A binder for this site must satisfy several chemistries at once. Acidic side chains lie close to uncharged polar ones, a greasy patch sits beside a basic residue, and exposed strand edges offer backbone groups that can hydrogen-bond. Charge, shape and polarity therefore all matter, and a side chain that suits one part of the surface may be wasted a few residues away. The target is a bacterial DUF1257 domain-containing protein, and the binder is an antibody Fv, a heavy-chain and a light-chain variable domain. The structures here are models and the effects on binding are computed from them; no experiment has tested either.

Target sequence: MSRIVSIQTELRDAEILQECLEKLDCQVLYQKEGIRMPRARKPVQFLIHASGGTCGFRLTPEGRYEFVTDDMLLSRQQEFLQRLTQQYAYRKILKDAKAAGYHVVQEEVRGDRTIKLVVRKW

Starting antibody, the first parent sequence: VH: QVQLQQSGPELVRPGVSVKISCKGSGYTFTRYNDHWVKQSHAESLEWIGVIYTSKGKTNYNQKFKDKATMTVDISSSTAYLELARLTSEDSAIYYCARSFRLQRAPDYWGQGTLVTVSS VL: DIVMTQTPKFLLVSAGDKVTITCKASQSISKYLTWYQQKPGQSPKLLIYYSDAWLAGVPDRFTGSGYGTDFTFTISTVQAEDLAVYFCQQDKSYPLTFGGGTKVEIK

Structure prediction before any mutation:
């Protein structure tokens, strides 16, 4: 009864996404051209093996990644996706700040798992 | 696109050492680990080890621990395999291969470097 | 070390035949099994990752399956360009180990 489902995300940058997956200790295969999963109609560029099961990210024509998973695993994967999205947003902010000439002067992980950053420009 | 370009064939005498290079291009070198594999004949592949590009940490197959030394030069995106105190048993084709950082299975392989040890 | 026992060692087949290659691991490797194709004079090429996932450009006639210790690689209708040596490899634990290979020749 399980099906492969896709969830839209705002993730775009493959290099940042790779960094995030590495920090979450995921075993990941990346192929720009795609990797076909059993029972999935479309290939994914990231195939991920984590304790919660196998999942992936597929790049859409609009330039965003969709999260691809078995619908029976979805509840376990939502926390993973939330953690990944937070890491991605954090690293995206750092990259953009660095490109604009800023650097981090303070970093704090708060009790609600949000991250506070203070950046300064020379 | 993705290419692992290995150095050319080596013909050497017993007892010397050889250093094989493997230059990666078309990808971010530091996002991948470098593996080395020995092929003694068409149906014999042996994993020599992996070197993690981020720290230079290595994991060797015990069989090759006293024979092989793996290093990397991040600035040139090049991995190296040094084989010491060569004997005729070391004559083989040596491949470099990459794997995604937290992935253990190689996905792209170099063209191979033939090492011939002759007296 | 995890020993990979690959069978058969050699197949002589006609174009259009079904080819079946098996690998047995000396202990459970879950789905951490990769299949490579090595054509004459070439380096190995990854076809199947994680027992049953395909890389882009791999034809549908190649399939993989298995879990635990018993793994199967199949070419549903073999073609002349499939002449190669095929290897399984476990990537569950170090040292990584390969099967002994299967040479496929076409009549």
């Amino acid at each position: 009864m399980s099906r492969i489902v896709s969830i839209q995300t705002e993730l775009r940058d493959a290099e940042i996404l790779q960094e995030c997956l590495e920090k979450l200790d995921c075993q990941v295969l990346y192929q720009k051209e795609g990797i076909r999963m059993p029972r999935a109609r479309k290939p994914v560029q990231f195939l991920i093996h984590a304790s919660g099961g196998t999942c992936g990210f597929r790049l859409t024509p609009e330039g965003r990644y969709e999260f691809v998973t078995d619908d029976m695993l979805l509840s376990r994967q939502q926390e993973f996706l939330q953690r990944l999205t937070q890491q991605y947003a954090y690293r995206k902010i750092l990259k953009d700040a660095k490109a604009a000439g800023y650097h981090v002067v303070q970093e704090e992980v708060r009790g609600d798992r949000t991250i506070k950053l203070v950046v300064r420009k020379w | 696109q993705v290419q692992l370009q290995q150095s050319g064939p080596e013909l050497v005498r017993p007892g010397v050492s050889v250093k094989i290079s493997c230059k990666g291009s078309g990808y971010t070198f530091t996002r991948y680990n470098d593996h080395w594999v020995k092929q003694s004949h068409a149906e014999s592949l042996e994993w020599i080890g992996v070197i993690y590009t981020s720290k230079g940490k290595t994991n060797y197959n015990q069989k090759f621990k006293d024979k092989a030394t793996m290093t990397v030069d991040i600035s040139s995106s090049t991995a190296y395999l040094e084989l010491a105190r060569l004997t005729s048993e070391d004559s083989a084709i040596y491949y470099c291969a990459r794997s995604f950082r937290l992935q253990r299975a190689p996905d792209y392989w170099g063209q191979g470097t033939l090492v011939t040890v002759s007296s | 070390d995890i020993v990979m026992t690959q069978t058969p060692k050699f197949l002589l087949v006609s174009a259009g035949d079904k080819v079946t290659i098996t690998c047995k691991a000396s202990q459970s490797i879950s789905k951490y099994l990769t299949w490579y194709q090595q054509k004459p004079g070439q380096s190995p090429k990854l076809l199947i990752y994680y027992s049953d996932a395909w890389l882009a450009g791999v034809p549908d006639r190649f399939t993989g399956s298995g879990y635990g210790t018993d793994f199967t690689f199949t070419i549903s209708t073999v073609q002349a360009e499939d002449l190669a040596v095929y290897f399984c490899q476990q990537d569950k634990s170090y040292p990584l180990t390969f099967g002994g290979g299967t040479k496929v020749e076409i009549k």

Antibody residues are numbered sequentially along each chain. In the starting model, heavy-chain R31 and R101 form salt bridges with the target's acidic helix residues, R31 with E19 and E22, and R101 with E22. Heavy-chain F100 packs against target Q18, V28 and Y30. The light chain covers the other side: Y49 rests on L29, L47 and H49, W54 and D60 engage R36, and A56 pairs through its backbone with G34. Each variant below is compared with the parent sequence of the moment, which changes only when a variant is predicted to bind better.

The first variant combines heavy-chain Q103N, in CDR-H3, with light-chain A53Y, in CDR-L2. According to the structural model, the pair increases binding to the target, and both substitutions enter the parent sequence. Q103 hydrogen-bonds to target Q27; N103 instead uses its side chain to reach the backbone of V28, and also packs there. A53 makes only slight contact with I35, R36 and L47, whereas Y53 packs against I35, M37, P38, L47 and T54. The likely reason is that a large aromatic ring fills a greasy patch that alanine leaves mostly open, though the two changes are not separated.

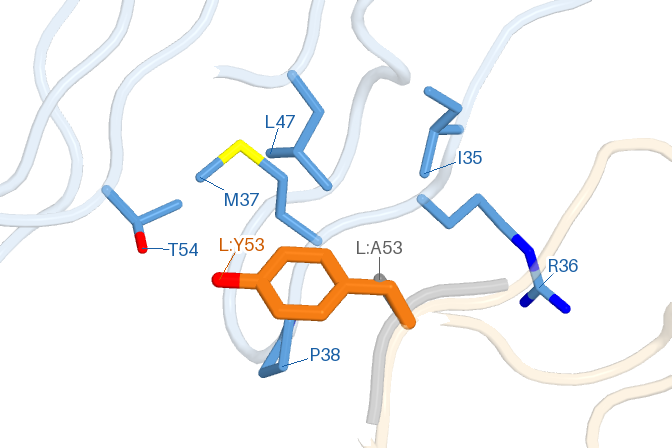
Light-chain A53Y near target residues I35, M37, P38, L47 and T54, with the old side chain in gray, the new one in orange and the target in blue. Throughout, dashed lines are the polar contacts of just the one model drawn; the text counts only contacts that most of the models share.

Next come heavy-chain R31S in CDR-H1, heavy-chain F100G in CDR-H3 and light-chain S51A in CDR-L2. Status of this triple variant: predicted affinity improves over the parent sequence, so all three are carried forward. R31 gives up its hydrogen bond and packing with target Q18, and S31 only grazes Q18 and E22. F100 loses its contacts with Q18, V28 and Y30, since glycine has no side chain to replace them. Residue 51 has no steady contact either way. In return, heavy-chain Y32 hydrogen-bonds to Q18 and R101 packs on E22. Perhaps removing two bulky side chains lets these neighbors settle better, but the gain cannot be assigned to any one substitution.

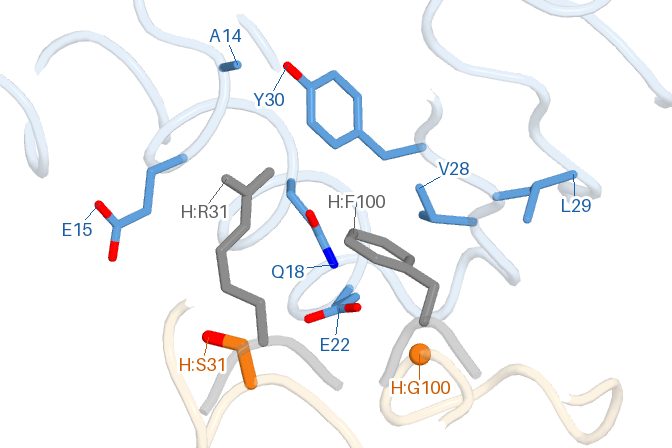
Heavy-chain R31S and F100G near target residues Q18, E22, V28 and Y30.

A further variant carries heavy-chain Y32L and Y108A with light-chain Y53W. Under these substitutions, predicted binding to the target is far worse, and the parent sequence stands. In the parent, Y32 hydrogen-bonds to target Q18, Y108 hydrogen-bonds to Q31, and Y53 packs on I35, M37, P38 and L47. The variant's placement on the target is too uncertain for its own contacts to be read. Leucine and alanine cannot make side-chain hydrogen bonds, which may explain part of the loss; the share due to tryptophan is unknown.

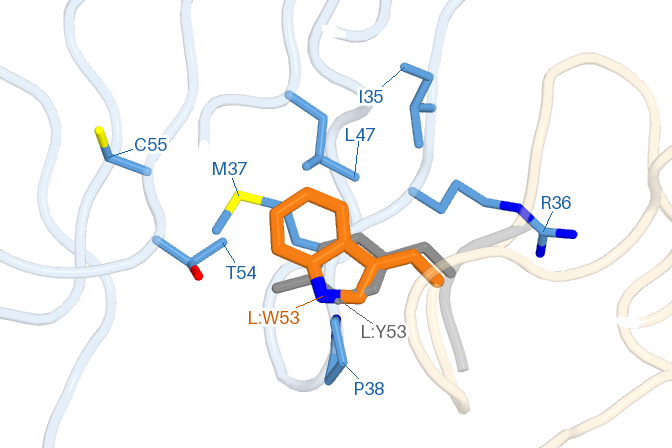
Light-chain Y53W near target residues I35, M37, P38 and L47.

Heavy-chain R104K and Y108W, both in CDR-H3, are now joined by light-chain Y32I in CDR-L1. According to the structural model, this set decreases binding to the target, and the parent sequence is kept. R104 and light-chain Y32 touch the target only lightly to begin with, and their replacements make no steady contact. W108 loses the hydrogen bond that Y108 makes to Q31, and nearby D107 loses its own bond to the same residue. The weakened polar contact at Q31 is a plausible cause, although three substitutions share the result.

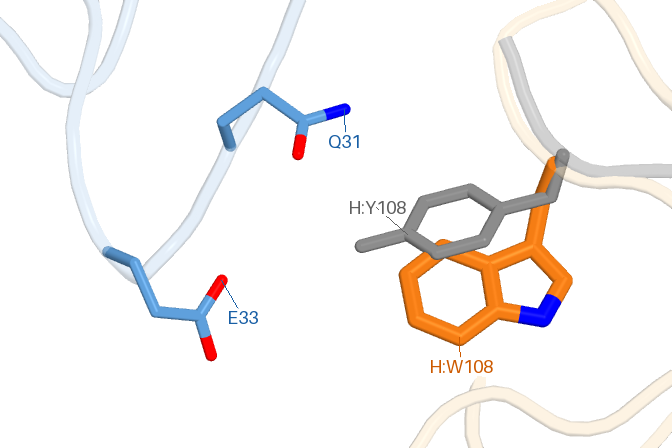
Heavy-chain Y108W near target residues Q31 and E33.

Heavy-chain S31N and R101D appear together with light-chain Y53S. Status of the variant: predicted affinity is much diminished versus the parent sequence, which remains in place. In the parent, R101 packs on target E22 and forms a salt bridge with it, while Y53 covers I35, M37, P38 and L47. No dependable arrangement emerges for the variant. The simplest inference is electrostatic: D101 would bring a negative charge toward an already negative E22. Serine at 53 is also far smaller than tyrosine, so the blame may be shared.

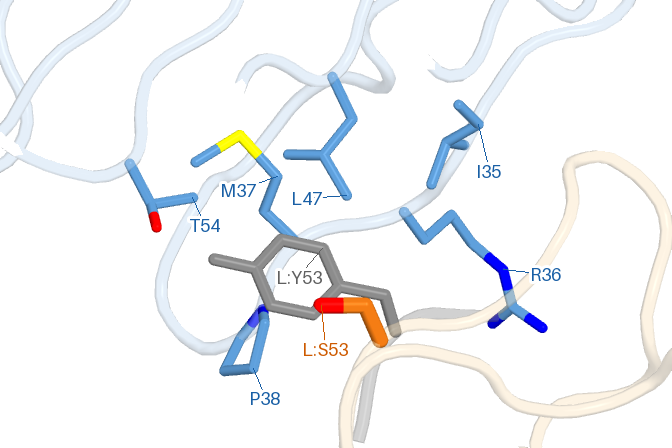
Light-chain Y53S laid onto the earlier design's pose, near target residues I35, M37, P38 and L47.

Heavy-chain R104P, in CDR-H3, is paired with light-chain D52E, in CDR-L2. Under this pair, predicted binding to the target is worse, and neither substitution is adopted. Residue 104 makes the same faint contact with Q27 before and after, and residue 52 packs on P38 as either acid. The losses lie elsewhere: heavy-chain T28 no longer hydrogen-bonds to E15, Y32 no longer hydrogen-bonds to Q18, and R101 stops packing on E22. Proline is rigid and may disturb the loop around it, but the contacts do not prove this.

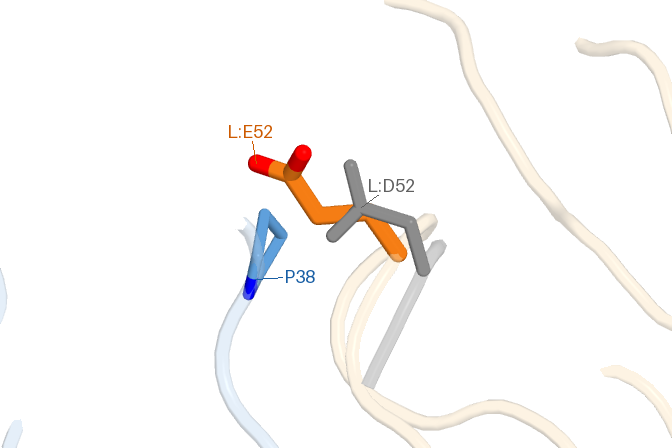
Light-chain D52E near target residue P38.

Another variant contains heavy-chain N103L, light-chain Y32H and light-chain L55V. According to the structural model, it decreases binding to the target by a large margin, so the parent sequence is unchanged. N103 uses its side chain to hydrogen-bond to the backbone of V28, L55 packs on Q31, and light-chain Y32 lies lightly against Q27 and H49. The variant's own contacts cannot be trusted. Leucine has no polar group with which to keep the bond to V28, which is a reasonable partial explanation. Valine is also shorter than leucine, and its effect is not isolated.

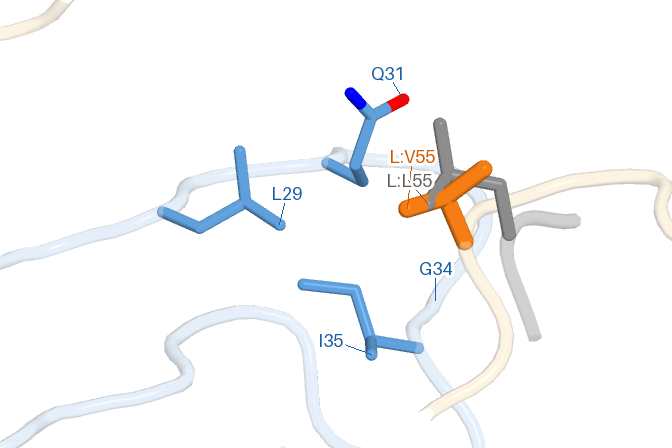
Light-chain L55V near target residues L29, Q31, G34 and I35.

Heavy-chain R101T and D107N are combined with light-chain L55K. Status of this variant: predicted affinity falls far below that of the parent sequence, which is retained. The parent's R101 holds E22 through charge and packing, D107 packs on L29 and hydrogen-bonds to Q31, and L55 packs on Q31. The model gives no reliable position for the replacements. Threonine is uncharged and cannot preserve the salt bridge, so that loss is the clearest candidate, with the other two changes still under suspicion.

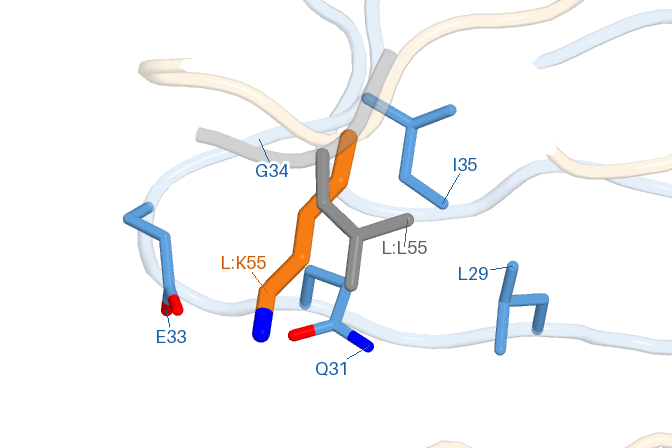
Light-chain L55K near target residues L29, Q31, E33 and I35.

Heavy-chain L102Q, in CDR-H3, is tested with light-chain Y32V, in CDR-L1. Under these substitutions, predicted binding to the target is essentially unaffected, and with no clear gain the parent sequence stays. L102 packs on E22, D25, C26 and Q27, whereas Q102 keeps only E22. V32 still lies lightly against Q27 but no longer reaches H49. Light-chain Y49 exchanges its hydrogen bond to H49 for one to Q27, and Y53 adds packing on T54. These gains may offset the lost contacts.

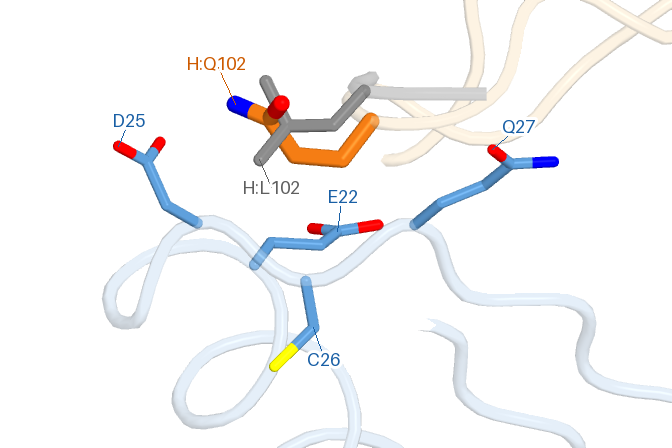
Heavy-chain L102Q near target residues E22, D25, C26 and Q27.

Light-chain Y32K and Y49I change two tyrosines, one in CDR-L1 and one in the framework. According to the structural model, the pair greatly decreases binding to the target, and the parent sequence is kept. Y32 makes only slight contact with Q27 and H49. Y49 does more, packing on L29 and L47 and hydrogen-bonding to H49. The variant does not settle into a believable pose. Isoleucine is greasy but has neither a ring nor a hydroxyl, so it cannot replace both roles of Y49; the added lysine may contribute as well.

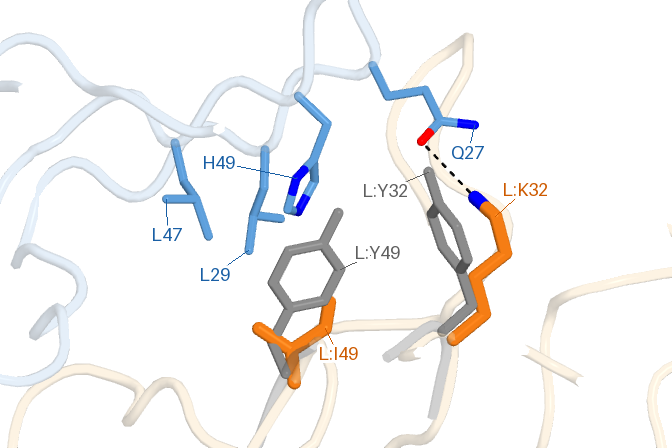
Light-chain Y49I and Y32K near target residues Q27, L29, L47 and H49.

Heavy-chain Y32N, in CDR-H1, comes with light-chain Y50D, in CDR-L2. Status of the pair: predicted affinity is much diminished versus the parent sequence, which remains. Heavy-chain Y32 hydrogen-bonds to target Q18, and light-chain Y50 packs on H49. The new contacts are not modeled with enough confidence to describe. Both replacements are much smaller than tyrosine and lack its aromatic ring, so lost reach and packing are likely factors, but their shares are unknown.

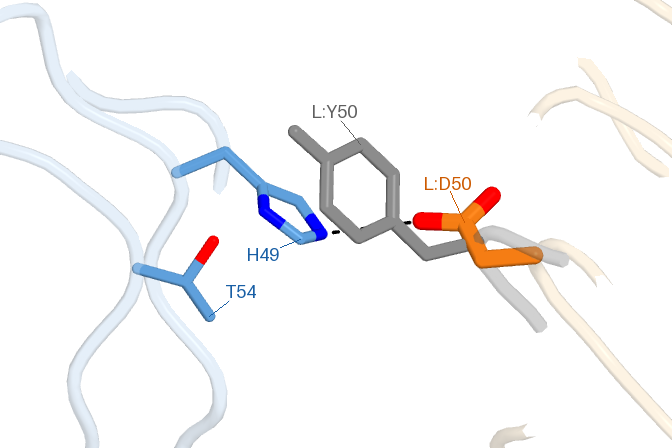
Light-chain Y50D near target residues H49 and T54.

Light-chain Y53A and L55F alter two nearby positions in CDR-L2. Under this pair, predicted binding to the target is far worse, and the parent sequence does not change. A53 loses the firm packing of Y53 on I35, M37, P38 and L47, keeping only slight contact with I35, R36 and L47. F55 still packs on Q31, as L55 does. At a distance, heavy-chain T28 and Y32 lose their hydrogen bonds to E15 and Q18. The emptied greasy patch is the likeliest cause, although F55 is not cleared.

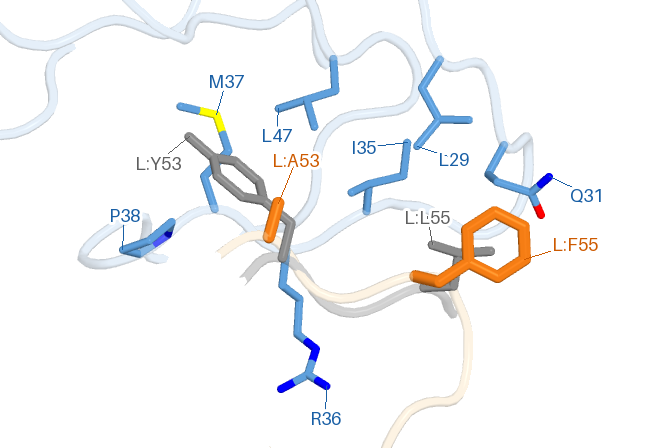
Light-chain Y53A and L55F near target residues Q31, I35, M37, P38 and L47.

Heavy-chain G100L and R101E are adjacent substitutions in CDR-H3. According to the structural model, they decrease binding to the target by a large margin, and both are set aside. G100 makes no steady contact in the parent, while R101 pairs with E22. The variant has no trustworthy pose. Glutamate reverses the charge at 101 and would be expected to repel E22; whether leucine at 100 adds its own penalty cannot be told.

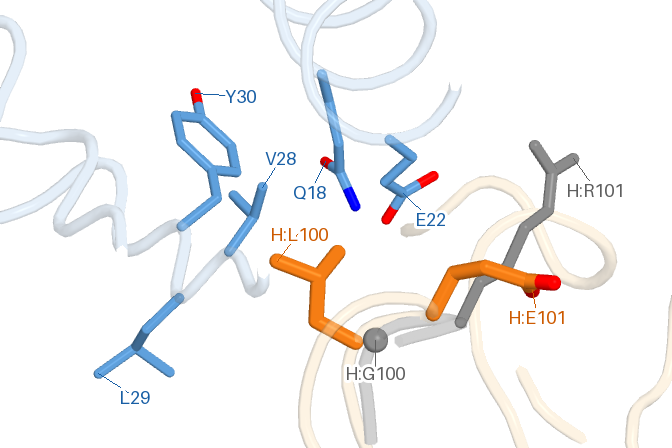
Heavy-chain G100L and R101E laid onto the earlier design's pose, near target residues Q18, E22, V28 and Y30.

Heavy-chain S31L and R98G are combined with light-chain Y53F. Status of the variant: predicted affinity is far below that of the parent sequence, which is kept. F53 still packs on M37, P38 and L47 and adds T54, but loses I35. L31 only skims E15 and Q18, and G98 drops a faint contact with Y30. Heavy-chain Y32 also loses its bond to Q18, and R101 its packing on E22, while L102 gains contacts with L21 and V28. Phenylalanine differs from tyrosine only by the missing hydroxyl, yet these contacts do not show that this explains so large a drop.

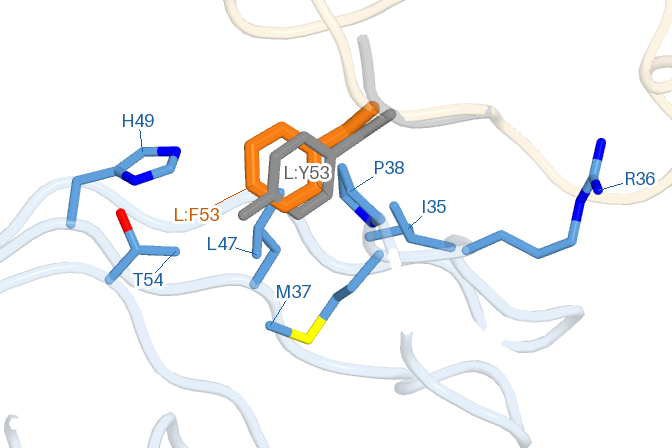
Light-chain Y53F near target residues I35, M37, P38, L47 and T54.

Heavy-chain S31R restores the starting residue in CDR-H1 and is joined by light-chain D52E. Under this pair, predicted binding to the target is about the same, so the parent sequence stays. S31 barely meets Q18 and E22, whereas R31 packs on E19 and forms a salt bridge with it. E52 packs on P38 just as D52 does. Meanwhile, L102 loses contact with C26 and Q27, and Y53 with I35. The new charge pair may be balanced by these losses.

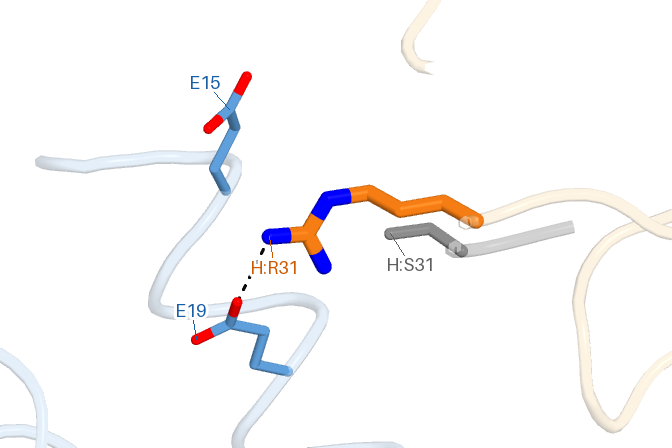
Heavy-chain S31R near target residues E15 and E19.

Heavy-chain Y32N returns, now with heavy-chain R101H. According to the structural model, this pair decreases binding to the target, and the parent sequence is retained. N32 makes no steady contact, so the bond to Q18 disappears. H101 still packs on E22 and gains a backbone-to-backbone hydrogen bond with V28, but the salt bridge is gone. S31 gains a hydrogen bond to E22, while T28 loses E15 and D107 loses Q31. Histidine is less reliably charged than arginine, which fits a weaker hold on E22.

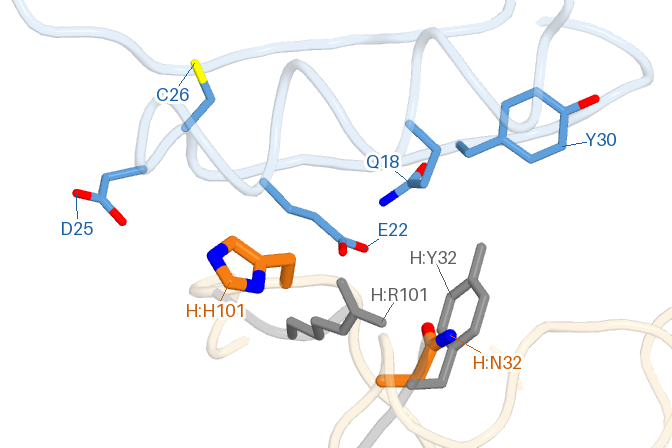
Heavy-chain R101H and Y32N near target residues Q18, E22, D25 and C26.

Heavy-chain R98P, at the base of CDR-H3, is paired with light-chain A56G, in CDR-L2. Status of the pair: predicted affinity is much diminished versus the parent sequence, which remains. R98 only brushes Y30. A56 packs on E33 and pairs through its backbone with G34. The variant's contacts cannot be read with confidence. Proline restricts the backbone and glycine loosens it, so either loop could lose its shape, but nothing here separates the two.

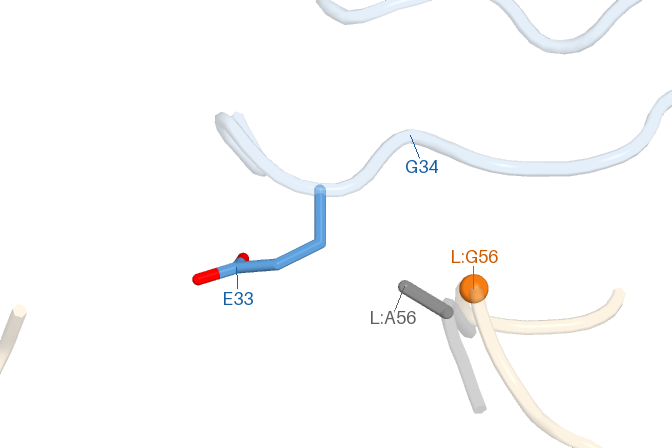
Light-chain A56G near target residues E33 and G34.

The best design is therefore the parent sequence reached after the second variant. It differs from the starting antibody by heavy-chain R31S, F100G and Q103N and light-chain S51A and A53Y. Its predicted binding is far better than the start's, and its modeled interface is held with moderate confidence.

Final antibody: VH: QVQLQQSGPELVRPGVSVKISCKGSGYTFTSYNDHWVKQSHAESLEWIGVIYTSKGKTNYNQKFKDKATMTVDISSSTAYLELARLTSEDSAIYYCARSGRLNRAPDYWGQGTLVTVSS VL: DIVMTQTPKFLLVSAGDKVTITCKASQSISKYLTWYQQKPGQSPKLLIYYADYWLAGVPDRFTGSGYGTDFTFTISTVQAEDLAVYFCQQDKSYPLTFGGGTKVEIK

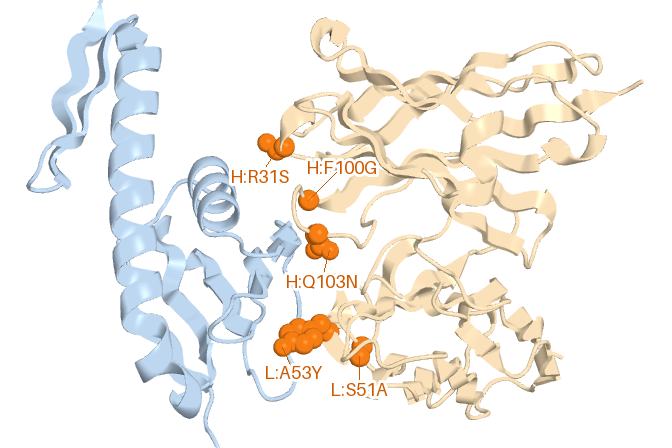
The whole final complex, with the target in pale blue, the antibody in pale orange and the side chains that differ from the start as orange spheres.

What this target wants, as far as the predictions show, is a positive charge at one end and a well-shaped aromatic surface at the other. Heavy-chain position 101 favors arginine facing target E22: aspartate, glutamate, threonine and histidine all appear in weaker variants, though always with other changes. Heavy-chain Y32 is favored for its bond to Q18, and N103 for a polar side chain that reaches the backbone of V28. D107 and Y108 both serve Q31, and the variants that replace them do worse.

On the light chain, Y53 belongs against I35, M37, P38 and L47. Tryptophan, phenylalanine, alanine and serine all accompany large predicted losses, so neither bulk nor greasiness alone seems enough, but no variant tests position 53 by itself. Y49 and Y50 are best kept as tyrosines near H49, and L55 as leucine against Q31. W54, A56, V58 and D60 gather around G34 and R36, partly through backbone hydrogen bonds; only A56 is varied, with a poor result.

Some positions look more forgiving. Heavy-chain 31 accepts serine or arginine, light-chain 52 accepts aspartate or glutamate in one pairing, and heavy-chain L102Q with light-chain Y32V costs little. Light-chain 32 is not free, however, since lysine, histidine and isoleucine there all occur in weaker variants. The predictions advise against placing acids opposite E22, emptying the greasy patch under Y53, or putting proline into CDR-H3, where both trials of it fare worse. Because every variant combines substitutions, these are preferences to test one at a time, not settled rules.